Designing an antibody against required for excision 1-B domain-containing protein

The binder covers a helical surface where aromatic and aliphatic side chains lie among lysines and glutamates. That surface belongs to the required for excision 1-B domain-containing protein of Catostomidae, and the binder is an antibody Fv. All structures and outcomes here are computed, not measured, and real binding may differ.

Target: MAPTDLKSLVRRFCVLQAERVEAYKLFEEGHEAYLRTGPHYDFEHYKQLVHEITKAFCGISKEVLEIKEQLHQDFDRPDLSEHIEKLQINEKKKLELTAKLQLAKQNALDHPEDEEFQEKVREIKQDFIKNKAVLAEILQDFKYDSEEPE

Starting heavy and light chains: VH: QVQLVQSGAEVKKPGSSVKVSCKASGGANPGQGYGWVRQAPGQGLEWVGSVSLLNDAANYARKFQGRVTITADKSSNIAYMELTSLRFEDTAVYYCARNWDLSIFGPDSYNFPEMTVWGQGTTVTVSS VL: QSALTQPPSASGSPGQSVTISCTGTYNDIGNYDYVSWYQQHAGKVPKLMIFEVSKRASGVPDRFSGSKSGNTASLTVSGLQAEDEADYYCSSVDTDKKTLVFGGGTKLTVL

Co-folded model of the target and the binder:
């Protein structure tokens, strides 16, 4: 059901962010389970998990972009639309960091004596911290602006 | 350390096909894929396409769509690039490389230019 | 055909700094941090030097640095040495066309 007013649209956006958080949680849990199958990694089972998680992320992203367009076109709120644009850029960076972290973790597990692999994991984790801070600020700005009378 | 070893040089006639192989010395990792880049004599680097090990999806540069097929056989650690309907301008060195597999993000995902490991190159010459 | 514009050549003397530009659009350079730089010596395979605009690949000396401003990325080679003589290529993702793109390349000559 498509939202018919601004409050409903903002509420749907918030639901989609909660769904995104849950998808990341399931993805992380599945990857950790995959890593426990090493050194004979169950790659085929992990591919099935990634397929389902990819469908979830694509569905969420598509609907968020539709909300972004409606906020601009139908409600004349380019300020909220801009926040969502920034969010989607940084959520894409988060997915990229997630993939890089998964690869780095497996490389470190496969080469436990090579400190360079552990250093790569730590570097990516620092990039994650920065990305999370940017996302939190964007969401705070969106929430604040969406609650103002306009 | 991962190394990529490519199949040997090929001489082909216009209109024929070539299939270049690329064998990786290390095992597959879910976050990796294979990219193919070519370089015509005296020219720059040109991306041909890439394939994901995670979901087997391939992406191709627009100019090659319909003529190129890129695949990977995870069980043998070999990637392939097949280019059909060869033309004189397809004469080039073809490189395989490992790149990030970002196709897990759905239709907005891309294969990235961060290619950390490169094969030695395969010379394909198209002549009559 | 290259989507990213680089000068065809650049030169400098040993010890100097040289900057190579790579100009594209919002959709390939301005929007995200996907820019990479490759070094290719004559007859050799390309080597990744810089990724994510400014991060050095493993084993790359810190005299190689990368940056961007707007739709233009830059590779700076400081303390120029004879072995830096090579072709340099920028690369990124065109997010509109969803393709990898390369610049036309810059031949760096050390005088």
């Amino acid at each position: 059901m498509a939202p018919t007013d601004l409050k409903s649209l903002v509420r749907r956006f918030c639901v989609l962010q909660a769904e995104r958080v849950e998808a990341y949680k399931l993805f992380e849990e599945g990857h950790e389970a995959y890593l426990r199958t090493g050194p004979h990694y169950d790659f085929e089972h992990y591919k099935q998990l990634v397929h389902e998680i990819t469908k979830a992320f694509c569905g969420i992203s598509k609907e968020v972009l539709e909300i972004k367009e409606q906020l601009h076109q139908d409600f004349d709120r380019p300020d909220l639309s801009e926040h969502i644009e920034k969010l989607q850029i940084n959520e894409k960076k988060k997915l990229e960091l997630t993939a890089k972290l998964q690869l780095a973790k497996q490389n470190a597990l496969d080469h436990p004596e090579d400190e360079e692999f552990q250093e790569k994991v730590r570097e990516i984790k620092q990039d994650f911290i920065k990305n999370k801070a940017v996302l939190a600020e964007i969401l705070q700005d969106f929430k604040y602006d969406s609650e103002e009378p306009e | 350390q991962v190394q990529l070893v490519q199949s040997g040089a090929e001489v082909k006639k216009p209109g024929s096909s070539v299939k270049v192989s690329c064998k990786a010395s290390g095992g597959a990792n879910p976050g990796q894929g294979y990219g193919w880049v070519r370089q015509a004599p005296g020219q720059g680097l040109e991306w041909v396409g890439s394939v994901s090990l995670l979901n087997d999806a391939a992406n191709y540069a627009r100019k090659f769509q319909g003529r190129v097929t890129i695949t990977a056989d995870k069980s043998s650690n070999i990637a392939y690039m097949e280019l059909t309907s060869l033309r004189f301008e397809d004469t080039a060195v073809y490189y395989c490389a490992r790149n990030w597999d970002l196709s897990i993000f759905g239709p907005d995902s891309y294969n990235f230019p961060e290619m950390t490991v490169w094969g030695q190159g395969t010379t394909v010459t198209v002549s009559s | 055909q290259s989507a990213l514009t680089q000068p065809p050549s650049a030169s400098g003397s040993p010890g100097q700094s040289v900057t190579i530009s790579c100009t594209g659009t919002y959709n390939d350079i301005g929007n995200y941090d996907y820019v990479s730089w490759y070094q290719q010596h004559a007859g050799k395979v390309p080597k990744l030097m810089i990724f994510e605009v400014s991060k050095r690949a493993s084993g790359v000396p810190d005299r190689f640095s990368g940056s961007k401003s707007g739709n233009t990325a830059s590779l700076t080679v400081s303390g120029l040495q004879a072995e830096d003589e090579a072709d340099y290529y920028c690369s990124s993702v065109d997010t509109d066309k969803k393709t990898l793109v390369f610049g036309g390349g810059t031949k760096l000559t050390v005088l």

Numbering runs sequentially along each chain rather than following an antibody scheme. The starting design is the first running best.

1. Heavy Asn29, in CDR-H1, rests against target Leu103. How does the heavy Asn29His variant bind compared with the running best? Result: It is predicted to bind more tightly and becomes the running best. The pose shifts, and the histidine meets target Tyr46 and Ala99 and hydrogen-bonds to Gln102. Heavy Pro30 also gains target Lys47 and Val50. A compact polar ring probably suits this spot by combining packing with hydrogen bonding.

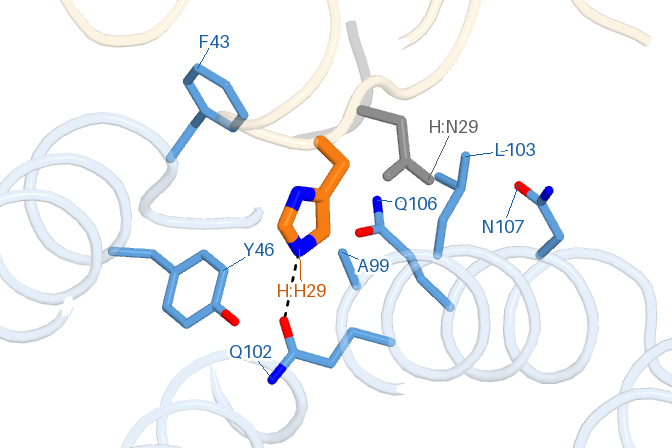
Heavy Asn29His near target Tyr46, Ala99 and Gln102, with the old side chain gray, the new one orange and target residues blue. Throughout, dashed lines are the polar contacts of just the one model drawn; the text counts only contacts that most of the models share.

2. Neither heavy Asn111 in CDR-H3 nor light Asp96 in CDR-L3 touches the target steadily. True or false: heavy Asn111Tyr/light Asp96Lys would favor binding? Result: True, as modelled, and both swaps join the running best. The tyrosine only grazes target Lys92, and the new lysine finds no lasting partner. Elsewhere, heavy Gly27, Ala28 and Leu102 gain contacts with target Asn107, Phe43 and Leu95, respectively. The benefit may be indirect, and neither swap can be credited alone.

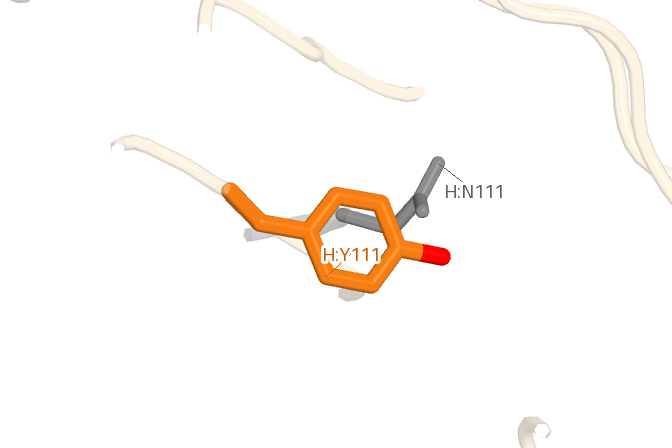
Heavy Asn111Tyr, with no target residue close enough to draw.

3. Heavy Gly31, in CDR-H1, has no steady target partner. Can heavy Gly31Phe out-bind the running best? Result: No, it roughly ties in the prediction, so glycine stays. The ring reaches target Phe27, Val50, Leu95 and Ala99, but heavy Tyr110 loses target Leu95 and heavy Phe112 loses target Lys92. The gains and losses may cancel.

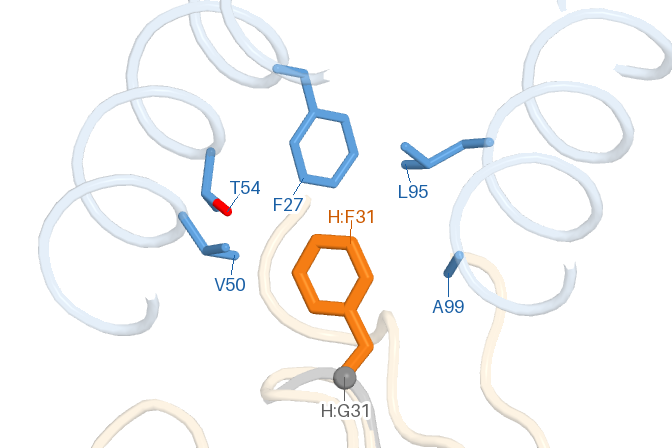
Heavy Gly31Phe among target Phe27, Val50, Leu95 and Ala99.

4. Heavy Gln32, in CDR-H1, just brushes target Leu103. Does heavy Gln32Tyr affect binding? Result: It seems to: predicted binding weakens greatly, and the swap is dropped. No reliable pose emerges, so contacts cannot explain the loss. A bulky ring may be hard to fit into this loop.

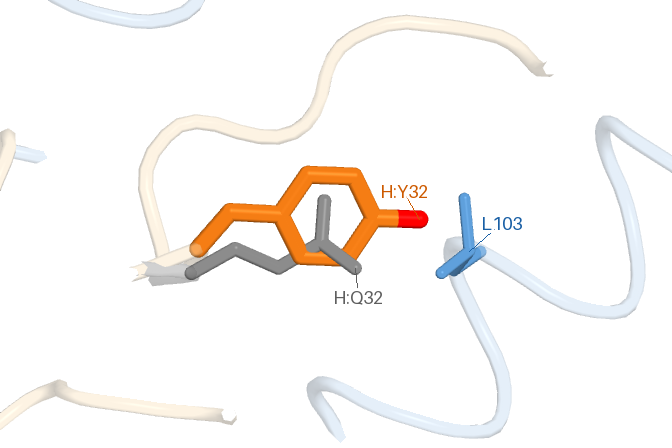
Heavy Gln32Tyr laid onto the earlier pose, beside target Leu103.

5. In CDR-H3, heavy Asp108 has no stable contact, while heavy Tyr110 lies against target Lys92 and Leu95. How does heavy Asp108Thr/Tyr110Phe compare with the running best? Result: It is expected to bind more weakly and is set aside. The phenylalanine keeps both partners and adds target Phe57 and Cys58, while the threonine finds none. Wider contact is not enough here; the lost hydroxyl or the aspartate may help shape the loop.

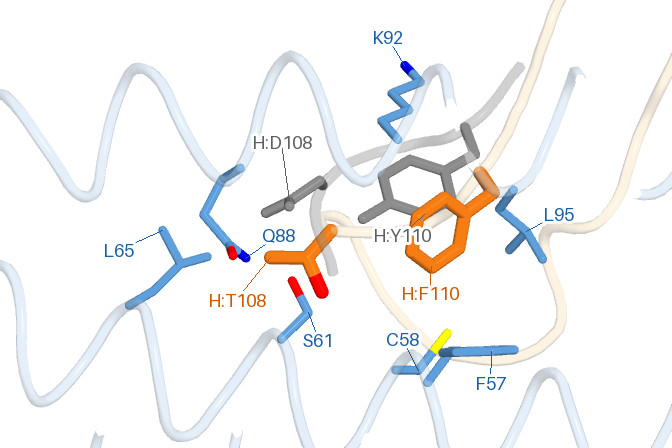
Heavy Asp108Thr/Tyr110Phe with target Phe57, Cys58, Lys92 and Leu95.

6. Heavy Trp100, in CDR-H3, covers target Ala99, Lys100 and Leu103. True or false: heavy Trp100Tyr would favor binding? Result: False; it is predicted to disfavor binding strongly, so tryptophan stays. The tyrosine keeps target Ala99 and Leu103 and hydrogen-bonds to the Ala99 backbone, but loses Lys100. The new bond apparently cannot replace the broad face of the indole ring.

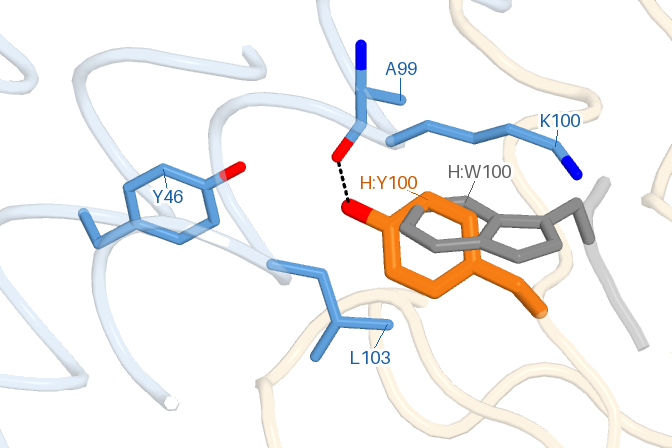
Heavy Trp100Tyr with target Ala99, Lys100 and Leu103.

7. Heavy Trp100 spans target Ala99, Lys100 and Leu103, whereas heavy Asp108 holds nothing steadily. Can heavy Trp100Glu/Asp108Glu out-bind the running best? Result: No, its computed binding falls far short, and it is dropped. Neither glutamate settles on the target. The pose shifts, bringing like charges together: heavy Asp56 near target Glu44, and light Lys55 near target Lys92. Losing the indole is a plausible cause, though the swaps are not separated.

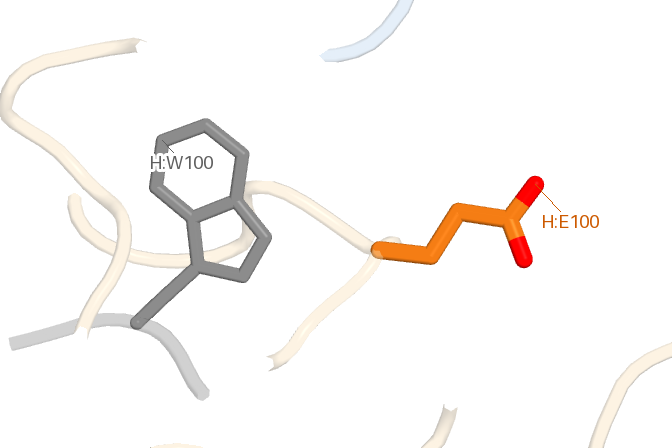
Heavy Trp100Glu, with the old binder laid onto the new pose and no target residue close enough to draw.

8. In CDR-H3, heavy Phe105 skims target Cys58, and heavy Tyr110 meets target Lys92 and Leu95. Does heavy Phe105Leu/Tyr110Pro affect binding? Result: It seems to: modelled binding weakens sharply, and the running best stands. In a shifted pose, the leucine touches target Val50 and the proline touches Leu95 and Glu96. Heavy Leu102 and Ile104 lose target Leu95 and Thr54, respectively. Proline's constrained backbone may reshape the loop, although either swap could be responsible.

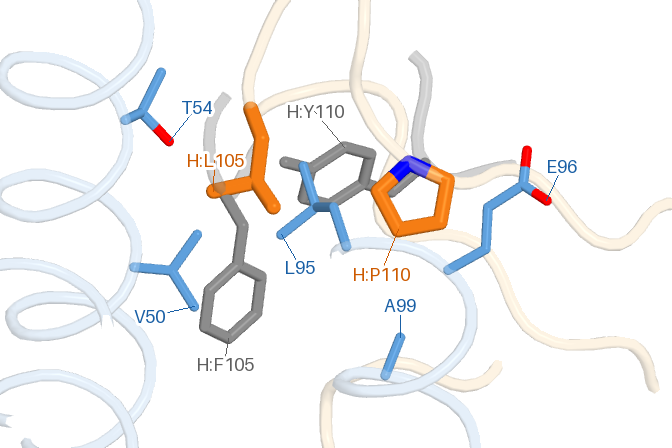
Heavy Phe105Leu/Tyr110Pro near target Val50, Leu95 and Glu96, with the old binder laid onto the new pose.

9. Heavy Asp108 lacks a regular partner, and heavy Tyr110 leans on target Lys92 and Leu95. How does heavy Asp108Gln/Tyr110Leu bind compared with the running best? Result: Much more weakly, by prediction, so it is not kept. The leucine retains both partners and the glutamine gains none, leaving the drop unexplained by contacts. The aromatic ring might matter, but so might the aspartate.

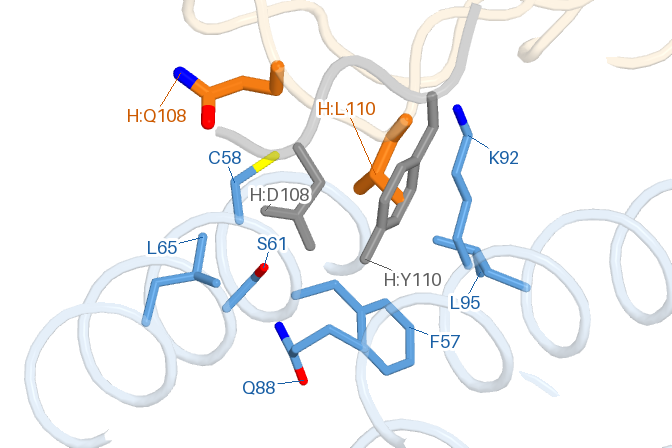
Heavy Asp108Gln/Tyr110Leu with target Phe57, Cys58, Lys92 and Leu95.

10. Heavy His29 now sits against target Ala99 and Leu103 and hydrogen-bonds to Gln102. True or false: heavy His29Leu would favor binding? Result: False; expected binding is far weaker, and histidine stays. The variant cannot be placed on the target with confidence. Leucine's side chain cannot form the hydrogen bond, which may be part of the cost.

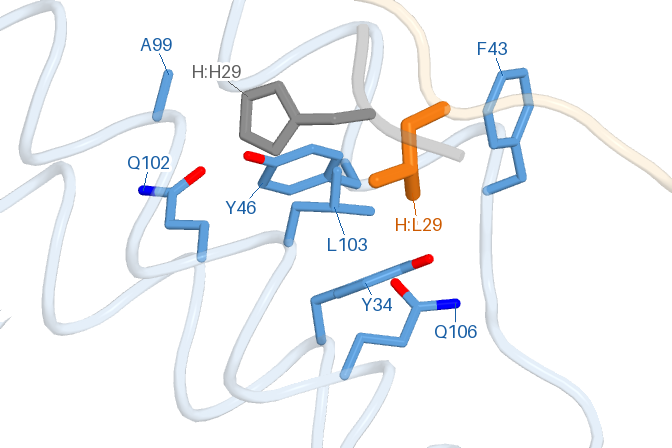
Heavy His29Leu with target Tyr46, Ala99, Gln102 and Leu103.

11. Heavy His29 engages target Ala99, Gln102 and Leu103, while heavy Phe112 in CDR-H3 presses on target Lys92 and Glu96. Can heavy His29Tyr/Phe112Ala out-bind the running best? Result: No, it is predicted to fall well short and is discarded. The tyrosine hydrogen-bonds to target Gln102 and touches Tyr46 and Ala99, but the alanine makes no steady contact, and heavy Leu102 and Tyr110 both lose target Leu95. Poorer CDR-H3 packing, the larger ring at heavy 29, or both may be to blame.

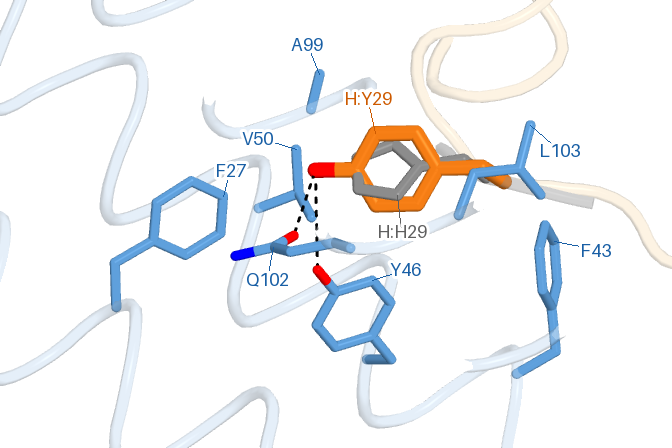
Heavy His29Tyr with target Tyr46, Ala99 and Gln102.

12. In CDR-H1, heavy Gly27 makes a backbone hydrogen bond with target Asn107, and heavy Pro30 nestles among target Phe43, Tyr46, Lys47 and Val50. Does heavy Gly27Gln/Pro30Ala affect binding? Result: It seems to: computed binding weakens greatly, and neither swap is kept. There is no trustworthy pose to inspect. Glycine's flexibility and proline's rigid ring may both help the loop fit.

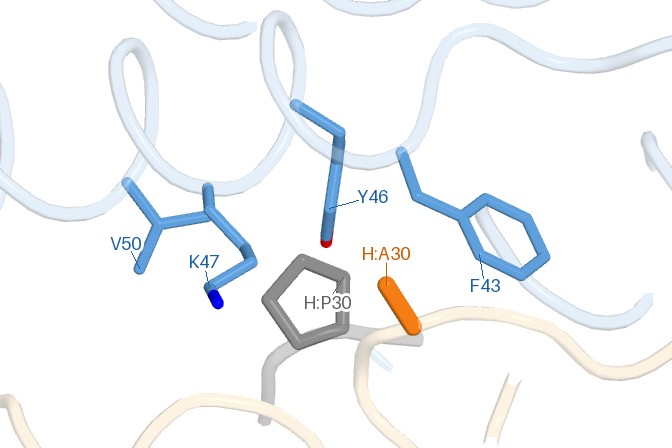
Heavy Pro30Ala with target Phe43, Tyr46, Lys47 and Val50.

13. Heavy His29 and Trp100 share target Ala99 and Leu103, and reach Gln102 and Lys100, respectively. How does heavy His29Ser/Trp100Leu compare with the running best? Result: It is modelled as binding far more weakly and is dropped. The pose shifts, with the serine hydrogen-bonding to target Gln106 and the leucine keeping only target Lys100. Heavy Gly27 and Ala28 lose their contacts too. The smaller side chains probably cannot cover the patch the rings share.

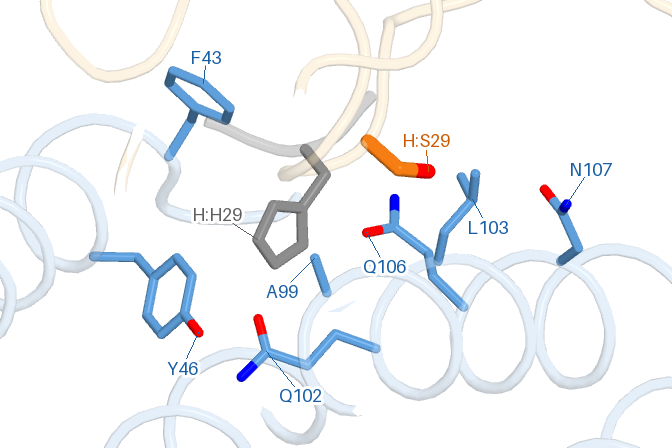
Heavy His29Ser with target Ala99, Gln102, Leu103 and Gln106.

14. Heavy His29 contacts target Ala99, Gln102 and Leu103, and heavy Phe112 contacts target Lys92 and Glu96. True or false: heavy His29Leu/Phe112Arg would favor binding? Result: False; predicted binding is far weaker, and the running best is unchanged. No dependable pose is found. Heavy His29Leu does the same alone, so the arginine's own effect is unknown.

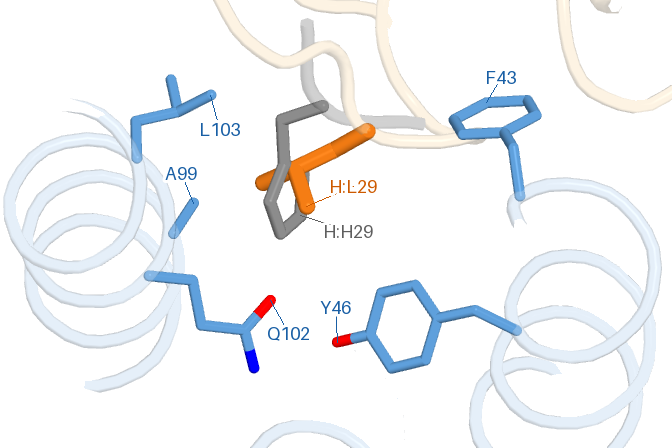
Heavy His29Leu with target Phe43, Tyr46, Ala99, Gln102 and Leu103.

15. Heavy His29 pairs its hydrogen bond to target Gln102 with packing against Ala99 and Leu103. Can heavy His29Gln out-bind the running best? Result: No, it falls far short in the prediction and is not kept. Its placement is too uncertain to give contacts. Since glutamine can also hydrogen-bond, histidine's shape probably matters along with its polarity.

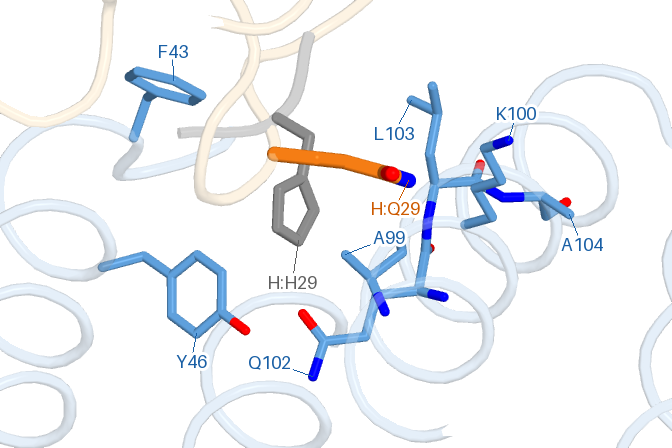
Heavy His29Gln laid onto the earlier pose, near target Ala99, Gln102 and Leu103.

The best design overall is variant 2, which carries heavy Asn29His/Asn111Tyr and light Asp96Lys. It has a confidently modelled interface and is predicted to bind far better than the start.

Final heavy and light chains: VH: QVQLVQSGAEVKKPGSSVKVSCKASGGAHPGQGYGWVRQAPGQGLEWVGSVSLLNDAANYARKFQGRVTITADKSSNIAYMELTSLRFEDTAVYYCARNWDLSIFGPDSYYFPEMTVWGQGTTVTVSS VL: QSALTQPPSASGSPGQSVTISCTGTYNDIGNYDYVSWYQQHAGKVPKLMIFEVSKRASGVPDRFSGSKSGNTASLTVSGLQAEDEADYYCSSVDTKKKTLVFGGGTKLTVL

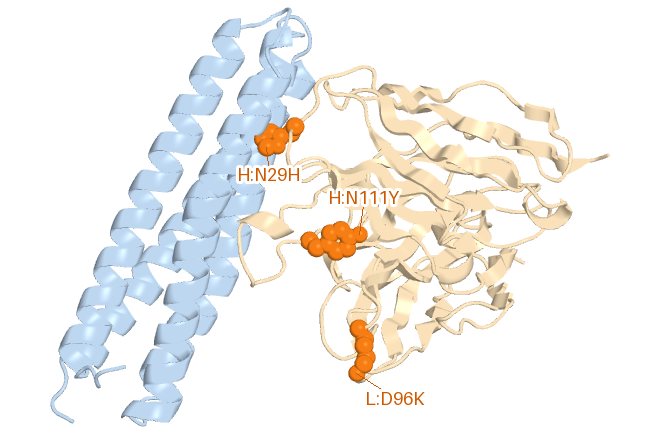
The final complex, with the target pale blue, the binder pale orange and side chains that differ from the start as orange spheres.

What does this target want from a binder? The predictions favor an interface carried by the heavy chain. The clearest preferences, backed by single swaps, are histidine's small polar ring at heavy 29, bonding to target Gln102, and tryptophan's broad ring at heavy 100. Both lie over target Ala99 and Leu103.

Paired swaps give less direct support for keeping heavy Gly27, heavy Pro30 against the target patch from Phe43 to Val50, and the aromatic heavy Tyr110 and Phe112 around target Lys92, Leu95 and Glu96. Heavy Tyr111 and light Lys96 are favored together despite little direct contact. Heavy Leu54, Leu102 and Ile104 add aliphatic packing, and heavy Asp56 forms a salt bridge with target Lys47, though no variant tests them.

The predictions argue against shrinking heavy Trp100, placing leucine or glutamine at heavy 29, placing tyrosine at heavy 32, or replacing heavy Asp108 and Tyr110 together. Extra hydrophobic contact, as at heavy 31, does not by itself promise a predicted gain.